# Minibinder mutations against a DUF3828 domain-containing protein

A loop methionine is the most distinctive residue of this site on the target, a DUF3828 domain-containing protein. Side chains from both the helix and the sheet of a 64-residue minibinder gather around it, while much of the remaining site is acidic or aromatic. All structures and binding effects described here are computed predictions, not measurements.

Target sequence: MRLVPLAASLFLALTGLANAQAYDTPQDLLEAFYEPYVSGEFYEDESPFRSAALQALYDADADSTPAGEMGALSFDPYIDGQDYELTDFVIGEPQIDGDTAIVDVDFRNFGAARHLTYDLVFEDGGWRIDDVVSTNPENQYRLSEIFAGAASIAN

Starting binder: MSMFYLKKLHFILHLLFGDDVVYVKELPSDDPNERIYLFFNEETGEEIIAAFFEEDGKVEYEVL

Predicted starting complex, target first:
């Protein structure tokens, strides 16, 4: 029961998760994106979840990072942390305006409350992550600004 | 702590060696600022050992 259905669900449900570009709602996108965080796993490739604009920032960071260095990000911006044990995960009501949306995400990571605001865009047949913002007094950031700051220093 | 950098190292190995590199397991290290990992290239059949090091708040990696 719990051994067979869960294991089979992980392998069979991958067809739906493998098509990350076809998420019809902001909720579906963020549920799929956070699924491995909740289960203690990770995707091998998160690029299907990203807008073209966000992916370009990741690509530029990789292209400008010297061998042996890790690039602009020194923490996981989607959990405001380094490692994860998520509980109490909640996706807020999306504020949709045409092909853009703003969504708040709340959870606890190792018991510590975290709050993130997502900028989402609809492109190429699905909702995608365009940016993420933390107002945590101990770690305030906007992901696109982290990349922009690193690009300035490297030049 | 290590999960973010493991994911990052895995991505870097995909850039260097292609998409057939899979994570296998962590290997022991005598240095508390060093984490060592075993990967496997399913296309070539080769093992890849890579590590990241944390010194003075900066994290770097090396393919061993």
């Amino acid at each position: 029961m719990r051994l067979v259905p869960l294991a089979a669900s992980l392998f069979l449900a991958l067809t739906g998760l493998a098509n990350a570009q076809a998420y019809d709602t902001p909720q579906d996108l963020l549920e799929a994106f956070y699924e491995p965080y909740v289960s203690g796993e990770f995707y091998e490739d998160e690029s299907p979840f990203r807008s073209a604009a966000l992916q370009a920032l990741y690509d530029a960071d990789a292209d400008s990072t010297p061998a042996g260095e890790m690039g602009a990000l020194s923490f996981d911006p989607y959990i405001d942390g380094q490692d994860y044990e998520l509980t109490d995960f909640v996706i807020g009501e999306p504020q949709i305006d045409g092909d853009t949306a703003i969504v708040d995400v709340d959870f606890r990571n190792f018991g510590a409350a975290r709050h993130l605001t997502y900028d989402l865009v609809f492109e190429d047949g699905g909702w995608r992550i365009d940016d993420v913002v933390s107002t945590n007094p101990e770690n305030q950031y906007r992901l696109s600004e982290i990349f922009a700051g690193a690009a300035s220093i490297a030049n | 702590m290590s999960m973010f950098y493991l994911k990052k190292l895995h991505f870097i190995l995909h850039l260097l060696f292609g998409d057939d590199v899979v994570y296998v397991k962590e290997l022991p290290s005598d240095d508390p600022n060093e984490r060592i990992y075993l990967f496997f290239n399913e296309e070539t059949g080769e093992e890849i050992i890579a590590a990241f090091f944390e010194e003075d708040g900066k994290v770097e990696y090396e393919v061993l």

At the start, binder Tyr5, Lys8, Phe52, Val59 and Tyr61 surround target Met70. Binder Phe4 rests against target Leu73, Ser74, Phe75, Asp76 and Gln82, and binder Lys7 pairs with target Glu46 and Asp76. Mutations always refer to the binder, and each candidate is built on the best design so far.

## Candidate 1: Phe4→Val + Lys8→Leu + Val59→Tyr

With Phe4→Val + Lys8→Leu + Val59→Tyr, predicted binding comes out far weaker than for the starting design, which is kept. No reliable bound arrangement emerges. Valine offers less surface than phenylalanine to target Leu73 through Asp76, leucine cannot make lysine's salt bridge to target Asp61, and tyrosine may crowd target Met70. Any of these could contribute.

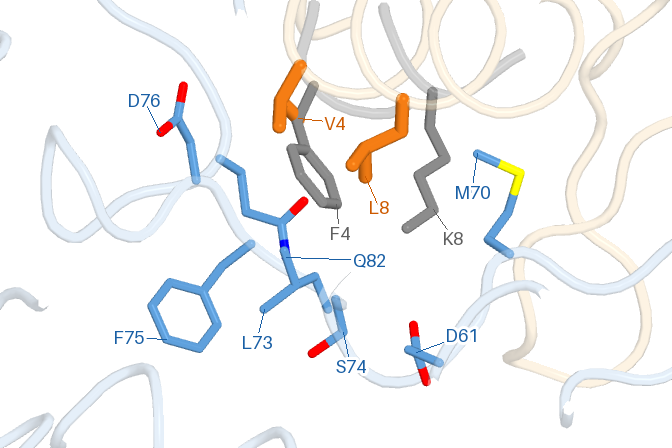
Phe4→Val and Lys8→Leu, with old side chains in gray, new ones in orange, and target residues including Asp61, Met70 and Phe75 in blue. Each close-up shows one of several predicted models, with close polar atoms joined by dashes; the text follows the consensus of the predictions, so the two can differ.

## Candidate 2: Lys8→Gln

Against the starting design, Lys8→Gln is predicted to bind better, and it is carried forward. Glutamine keeps the hydrogen bond to the backbone of target Met70, but gives up close packing there and the salt bridge to target Asp61. Binder Met3 trades its packing against target Asp83 for a backbone hydrogen bond. These contacts do not clearly explain the gain.

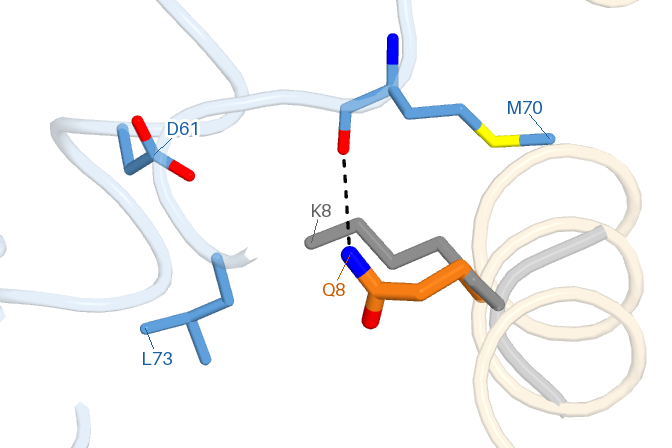
Lys8→Gln beside target Asp61, Met70 and Leu73.

## Candidate 3: Lys7→Arg + Glu60→Asp

Introducing Lys7→Arg + Glu60→Asp is expected to lower binding sharply, so candidate 2 stays. Binder Lys7 hydrogen-bonds to target Tyr37, leans on Tyr43 and bridges Glu46 and Asp76, whereas binder Glu60 only grazes the target. The variant cannot be placed with confidence. Arginine's larger head may fit the lysine site poorly, though the mutations are not tested separately.

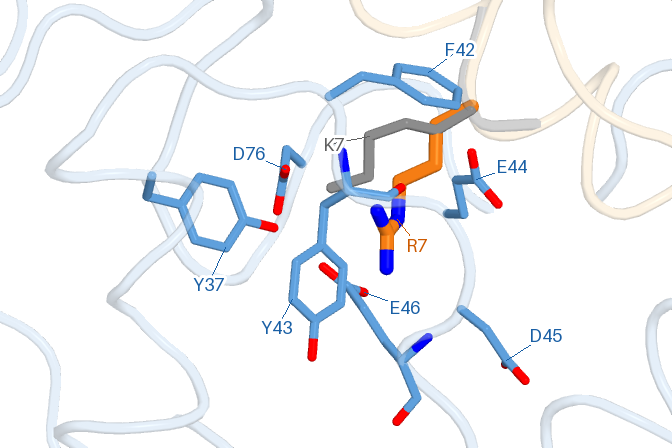
Lys7→Arg laid onto the earlier pose, among target Tyr37, Tyr43, Glu46 and Asp76.

## Candidate 4: Leu15→Arg

With Leu15→Arg, computed binding is stronger than for the best design so far, and the arginine is retained. Leucine makes no lasting contact from this helix position, while arginine lies against target Ala62 and forms a salt bridge with Asp63. A long, positive side chain probably helps by reaching this acidic target helix.

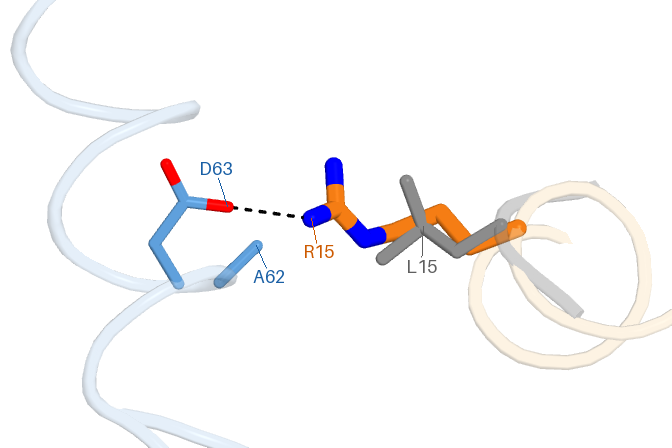
Leu15→Arg with target Ala62 and Asp63.

## Candidate 5: Tyr5→Gln

Set against candidate 4, Tyr5→Gln is predicted to be far worse and is dropped. Tyrosine covers target Met70 and Ser74 and hydrogen-bonds to the Ser74 backbone. Glutamine holds no steady contact, and the binder shifts. The likely reason is that a flexible amide cannot replace the broad ring surface against methionine.

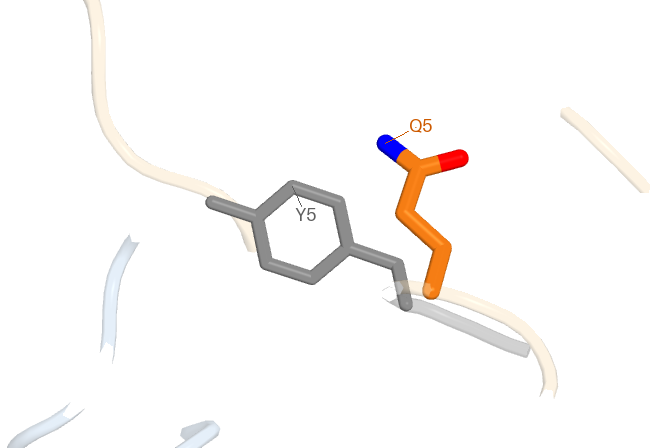
Tyr5→Gln, with the old binder laid onto the new pose and no target residue near enough to draw.

## Candidate 6: Arg15→Lys + Tyr61→His

Introducing Arg15→Lys + Tyr61→His greatly lowers modelled binding, leaving candidate 4 ahead. Lysine hydrogen-bonds to the backbone of target Ala62 and Thr65 instead of pairing with Asp63. Binder Tyr61 lies along the target loop from Ala67 to Met70, but histidine keeps only a hydrogen bond to the Gly68 backbone. Binder Ser2 and Phe4 also lose hydrogen bonds to target Gln82, so the cost may be spread across the interface.

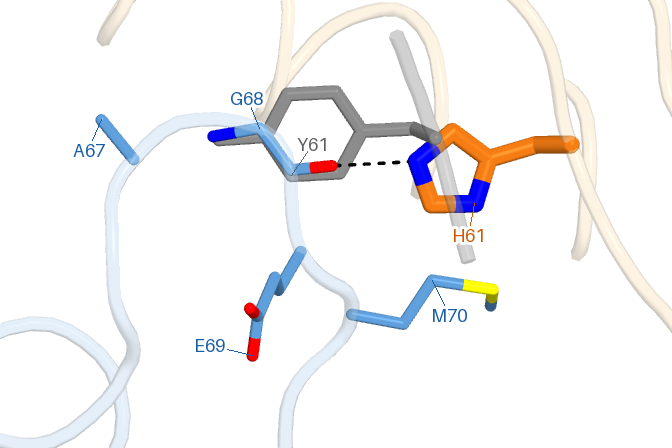
Tyr61→His next to target Ala67, Gly68, Glu69 and Met70.

## Candidate 7: Tyr5→Leu + Arg15→Gln + Glu60→Lys

With Tyr5→Leu + Arg15→Gln + Glu60→Lys, predicted binding comes out much weaker than for candidate 4, and none is kept. Leucine, though hydrophobic, only brushes target Met70 and loses tyrosine's hold on Ser74. Neutral glutamine forfeits the salt bridge to target Asp63. Binder Lys60 removes a negative charge near target Glu69, but any relief appears too small to compensate.

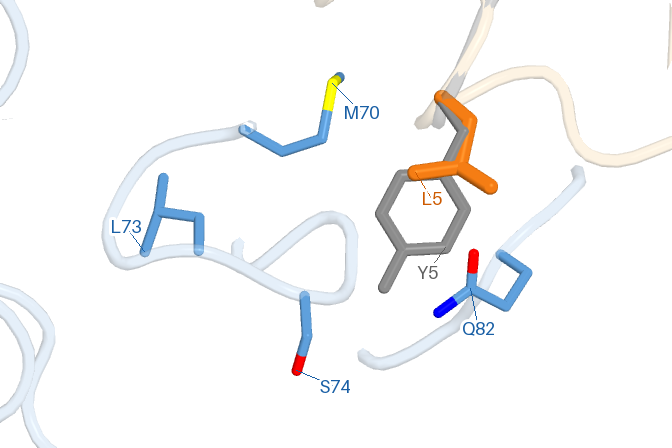
Tyr5→Leu with target Met70, Leu73, Ser74 and Gln82.

## Candidate 8: Met1→Ser + Tyr5→Gln + Val59→Asn

For Met1→Ser + Tyr5→Gln + Val59→Asn, the prediction is worse than for candidate 4, which stands. Binder position 1 hardly reaches target Asp83 with either residue, and binder Gln5 again loses the ring's contacts. Asparagine stays against target Met70, as valine does, and adds a hydrogen bond between backbones. That bond, or a new salt bridge from binder Arg15 to target Asp59, may explain why the loss is milder than with Tyr5→Gln alone.

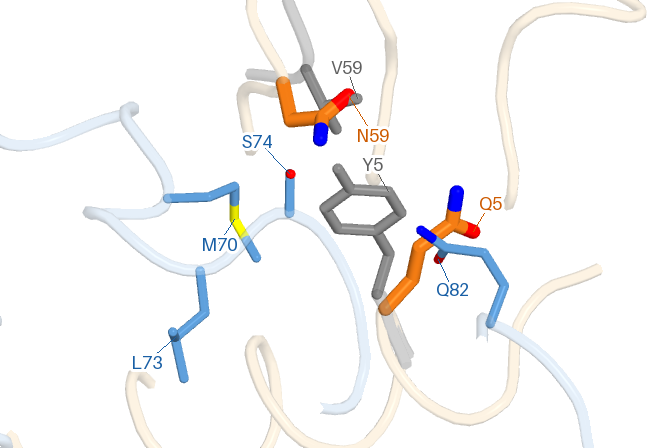
Tyr5→Gln and Val59→Asn around target Met70, Leu73 and Ser74.

## Candidate 9: Leu6→Phe + Phe52→Leu

Introducing Leu6→Phe + Phe52→Leu is predicted to raise binding, making this the best design so far. Both positions keep their partners: target Phe42 and Tyr43 for position 6, and target Met70 for position 52. Binder Gln8 now also meets target Met70, and binder Phe11 meets target Asp45. A ring may suit the aromatic patch, or the smaller leucine may let the binder settle around the methionine; their shares are unknown.

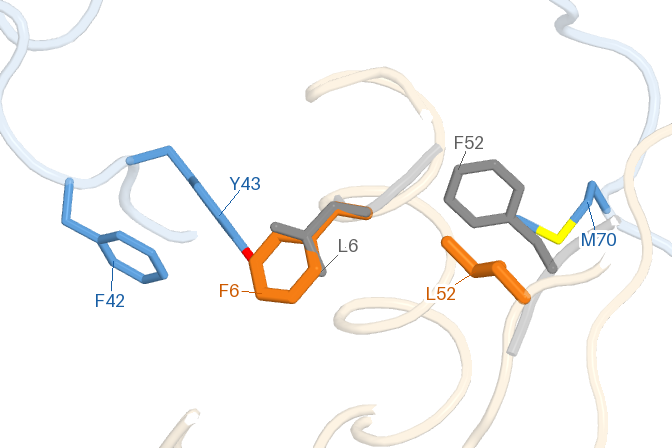
Leu6→Phe and Phe52→Leu with target Phe42, Tyr43 and Met70.

## Candidate 10: Phe6→Tyr + Arg15→Tyr + Tyr61→Lys

With Phe6→Tyr + Arg15→Tyr + Tyr61→Lys, expected binding is far weaker than for candidate 9, which is retained. The complex is too uncertain to assign new contacts. Tyrosine cannot reproduce arginine's salt bridges to target Asp59 and Asp63, and lysine has no ring to lay along target Gly68 through Met70. Both are plausible causes, and the effect of the added hydroxyl near target Phe42 is unresolved.

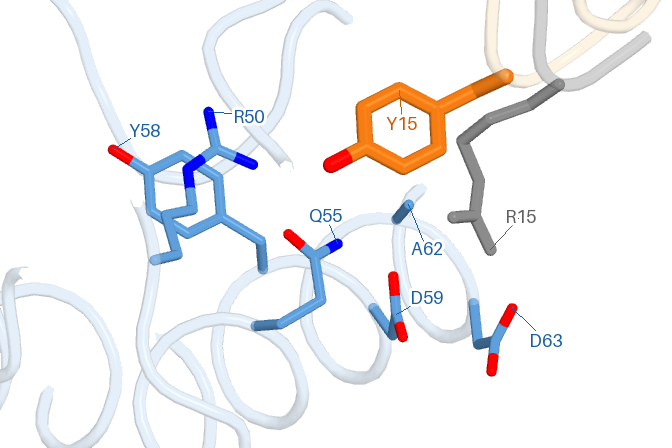
Arg15→Tyr laid onto the earlier pose, near target Tyr58, Asp59, Ala62 and Asp63.

## Candidate 11: Phe6→Leu + Gln8→Lys

Compared with candidate 9, Phe6→Leu + Gln8→Lys is computed to be far worse and is set aside. Lysine regains its salt bridge to target Asp61, but leucine lets go of target Phe42 and Tyr43. Binder Met3, Lys7 and His10 also lose touch with that tyrosine. Disengaging from this aromatic patch may outweigh the recovered charge pair.

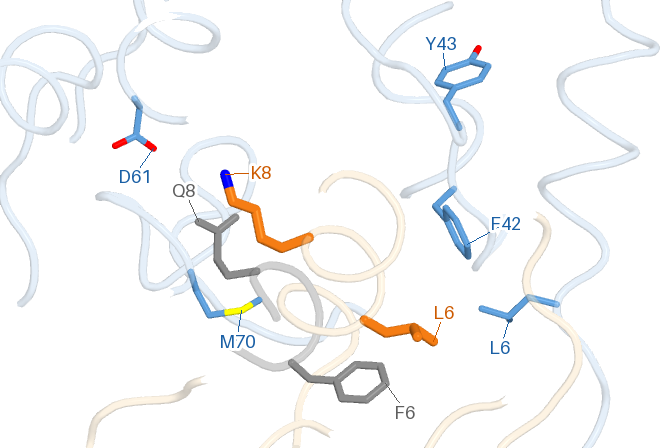
Gln8→Lys and Phe6→Leu with target Phe42, Tyr43, Asp61 and Met70.

## Candidate 12: Lys58→Glu

Introducing Lys58→Glu is expected to cut binding severely, so candidate 9 remains. The lysine only skims target Glu69 in that design, yet with glutamate the binder adopts a different pose, with no stable contact at this position. Repulsion from the acidic target is a reasonable inference, since charges act beyond touching distance.

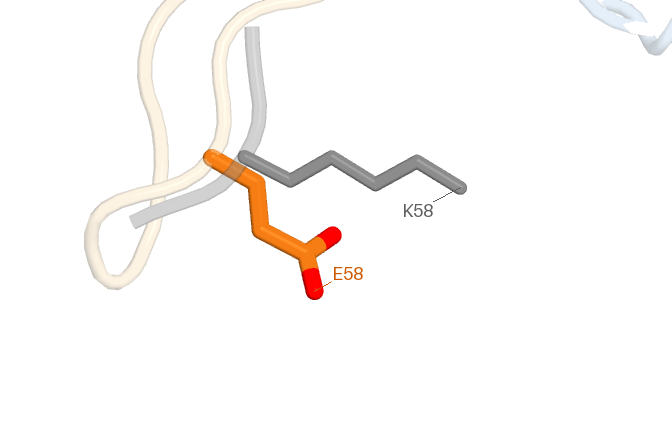
Lys58→Glu, with the old binder laid onto the new pose and no target residue within drawing range.

## Candidate 13: Tyr5→Gln + Phe6→Leu

With Tyr5→Gln + Phe6→Leu, modelled binding comes out weaker than for the best design so far, and both rings stay. Glutamine barely reaches target Met70, and leucine only grazes target Phe42. The binder shifts and loses contacts with target Tyr43. A new hydrogen bond from binder Gln8 to the backbone of target Leu73 apparently cannot replace the aromatic packing.

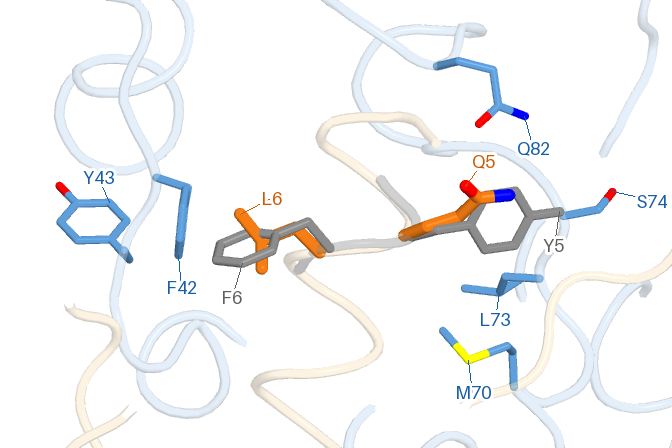
Tyr5→Gln and Phe6→Leu beside target Phe42, Tyr43, Met70 and Ser74.

## Candidate 14: Phe4→Leu

Relative to candidate 9, Phe4→Leu gives a far worse prediction and is not adopted. Leucine still touches target Leu73 through Asp76, but loses both packing and the backbone hydrogen bond with target Gln82. Neighbouring binder Tyr5 also releases target Ser74. Hydrophobicity alone seems insufficient: the ring's size and flat shape probably help seat the start of the helix.

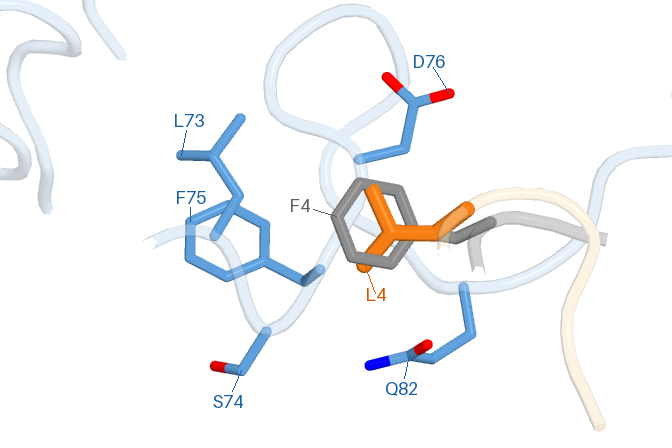
Phe4→Leu among target Leu73, Ser74, Phe75, Asp76 and Gln82.

## Candidate 15: Ser2→Asp + Lys7→Arg + Tyr23→Arg

Introducing Ser2→Asp + Lys7→Arg + Tyr23→Arg sharply lowers predicted binding, and candidate 9 holds. Aspartate gives up serine's hydrogen bond to target Gln82 and puts a negative charge near target Asp83. Binder Arg7 keeps lysine's polar partners, and binder Arg23 still touches target Phe42. However, the pose shifts and binder Phe4 separates from target Gln82. Charge repulsion, extra bulk at position 7, or both may be responsible.

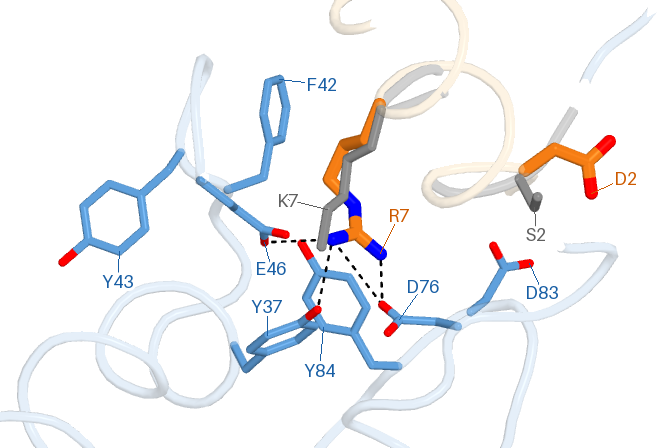
Lys7→Arg and Ser2→Asp, with the old binder laid onto the new pose, near target Tyr37, Glu46, Asp76 and Asp83.

## Candidate 16: Phe4→Gly + Leu9→Met + Arg15→Gly

With Phe4→Gly + Leu9→Met + Arg15→Gly, computed binding is much weaker than for candidate 9, which stays. No dependable pose results. The glycines remove the ring beside target Phe75 and the charge facing target Asp59 and Asp63, and they may also loosen the helix. Binder Leu9 has only marginal contact with target Met70, and its replacement cannot be judged separately.

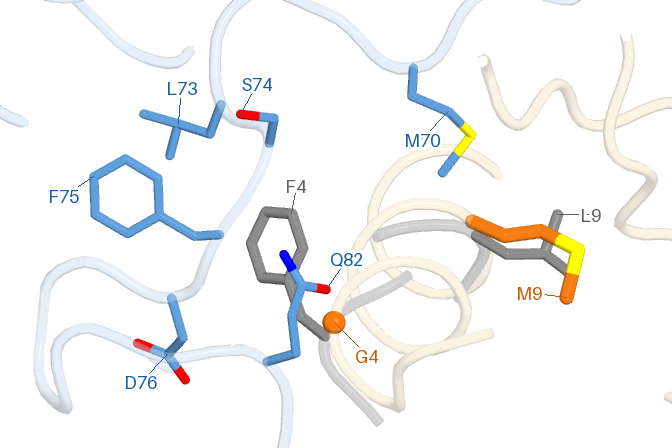
Phe4→Gly and Leu9→Met laid onto the earlier pose, with target Met70, Leu73, Phe75 and Gln82.

## Candidate 17: Gln8→Lys + Phe11→Glu + His14→Arg

Against candidate 9, Gln8→Lys + Phe11→Glu + His14→Arg is predicted to bind better and becomes the best design so far. Where histidine has no steady partner, arginine forms salt bridges with target Glu44 and Asp45 and hydrogen-bonds to the Glu44 backbone. Binder Lys8 rests on target Met70, as glutamine does. Binder Glu11 gives up phenylalanine's contact with target Asp45 and only brushes target Arg50 and Tyr58.

The pose shifts, exchanging contacts at target Tyr43 for others at Phe42 and Glu44. Arginine's match to this acidic loop is an attractive explanation, but no candidate isolates it.

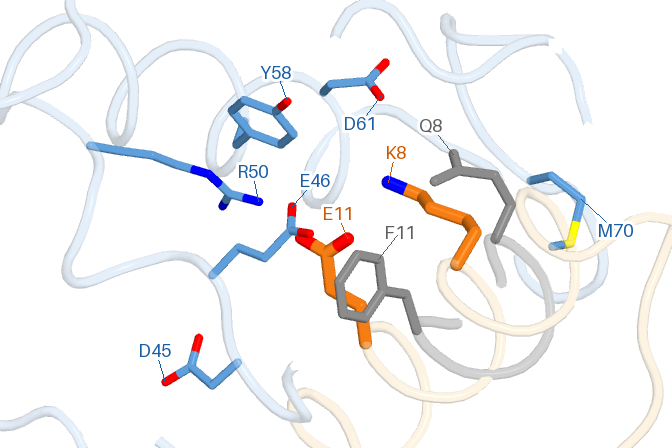
Phe11→Glu and Gln8→Lys with target Asp45, Arg50, Tyr58, Asp61 and Met70.

## Candidate 18: Tyr23→Phe

Introducing Tyr23→Phe is expected to leave binding about the same, so candidate 17 is kept. In this pose neither ring makes lasting contact with the target from the binder's first strand, which probably explains why the hydroxyl matters little.

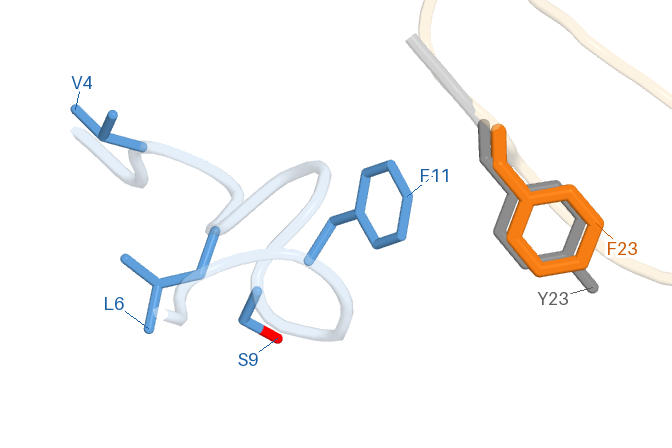
Tyr23→Phe with the target's Val4, Leu6, Ser9 and Phe11.

## Candidate 19: Tyr5→Phe + Phe6→Leu + Glu60→Lys

With Tyr5→Phe + Phe6→Leu + Glu60→Lys, predicted binding comes out about equal to that of candidate 17, and none is carried forward. Binder Phe5 still covers target Met70 and Ser74 without tyrosine's hydrogen bond, suggesting that the ring matters more than the hydroxyl. Leucine keeps contact with target Phe42 here, unlike in candidate 11, and lysine removes the like-charge pairing with target Glu69. Gains and losses could be cancelling.

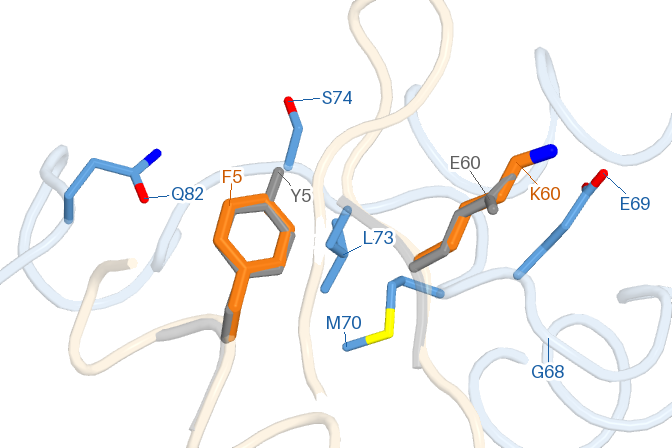
Tyr5→Phe and Glu60→Lys near target Gly68, Glu69, Met70 and Ser74.

## The resulting design

Candidate 17 is the overall best, with far better predicted binding than the start. It carries Leu6→Phe + Phe11→Glu + His14→Arg + Leu15→Arg + Phe52→Leu, with position 8 back at lysine.

Final binder: MSMFYFKKLHEILRRLFGDDVVYVKELPSDDPNERIYLFFNEETGEEIIAALFEEDGKVEYEVL

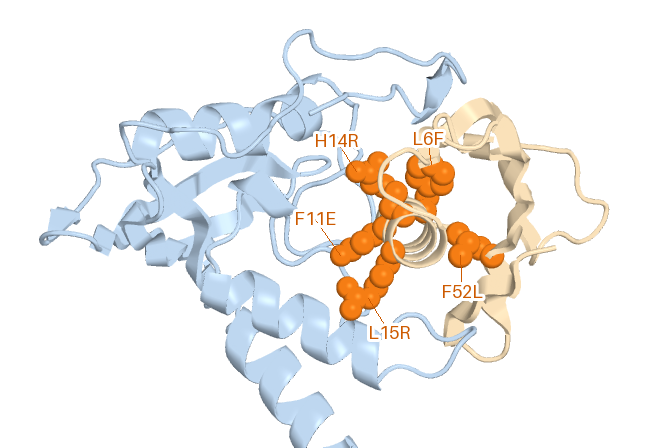
The whole final complex, with the target in pale blue, the binder in pale orange and side chains that differ from the start as orange spheres.

## What this target wants from a binder

The predictions favor aromatic rings early in the binder helix: phenylalanine at position 4 against target Leu73 through Asp76 and Gln82, and tyrosine, or probably phenylalanine, at position 5 against target Met70. From the sheet, binder Leu52, Val59 and Tyr61 complete the methionine's surroundings. Phenylalanine at binder position 6 suits target Phe42, though its advantage over leucine seems to depend on context.

Around this core, the predictions favor positive side chains facing the target's acids: binder Lys7 at Glu46 and Asp76, binder Arg14 at Glu44 and Asp45, binder Arg15 at Asp59 and Asp63, and binder Lys58 at Glu69. Single mutations support the last two. Not every salt bridge pays, however, as binder position 8 does well without one.

The clearest things to avoid are non-aromatic residues at binder positions 4 and 5 and a negative charge at 58. Aspartate at 2, arginine at 7 and replacements for binder Arg15 or Tyr61 also accompany much weaker predicted binding, although only in combination with other mutations.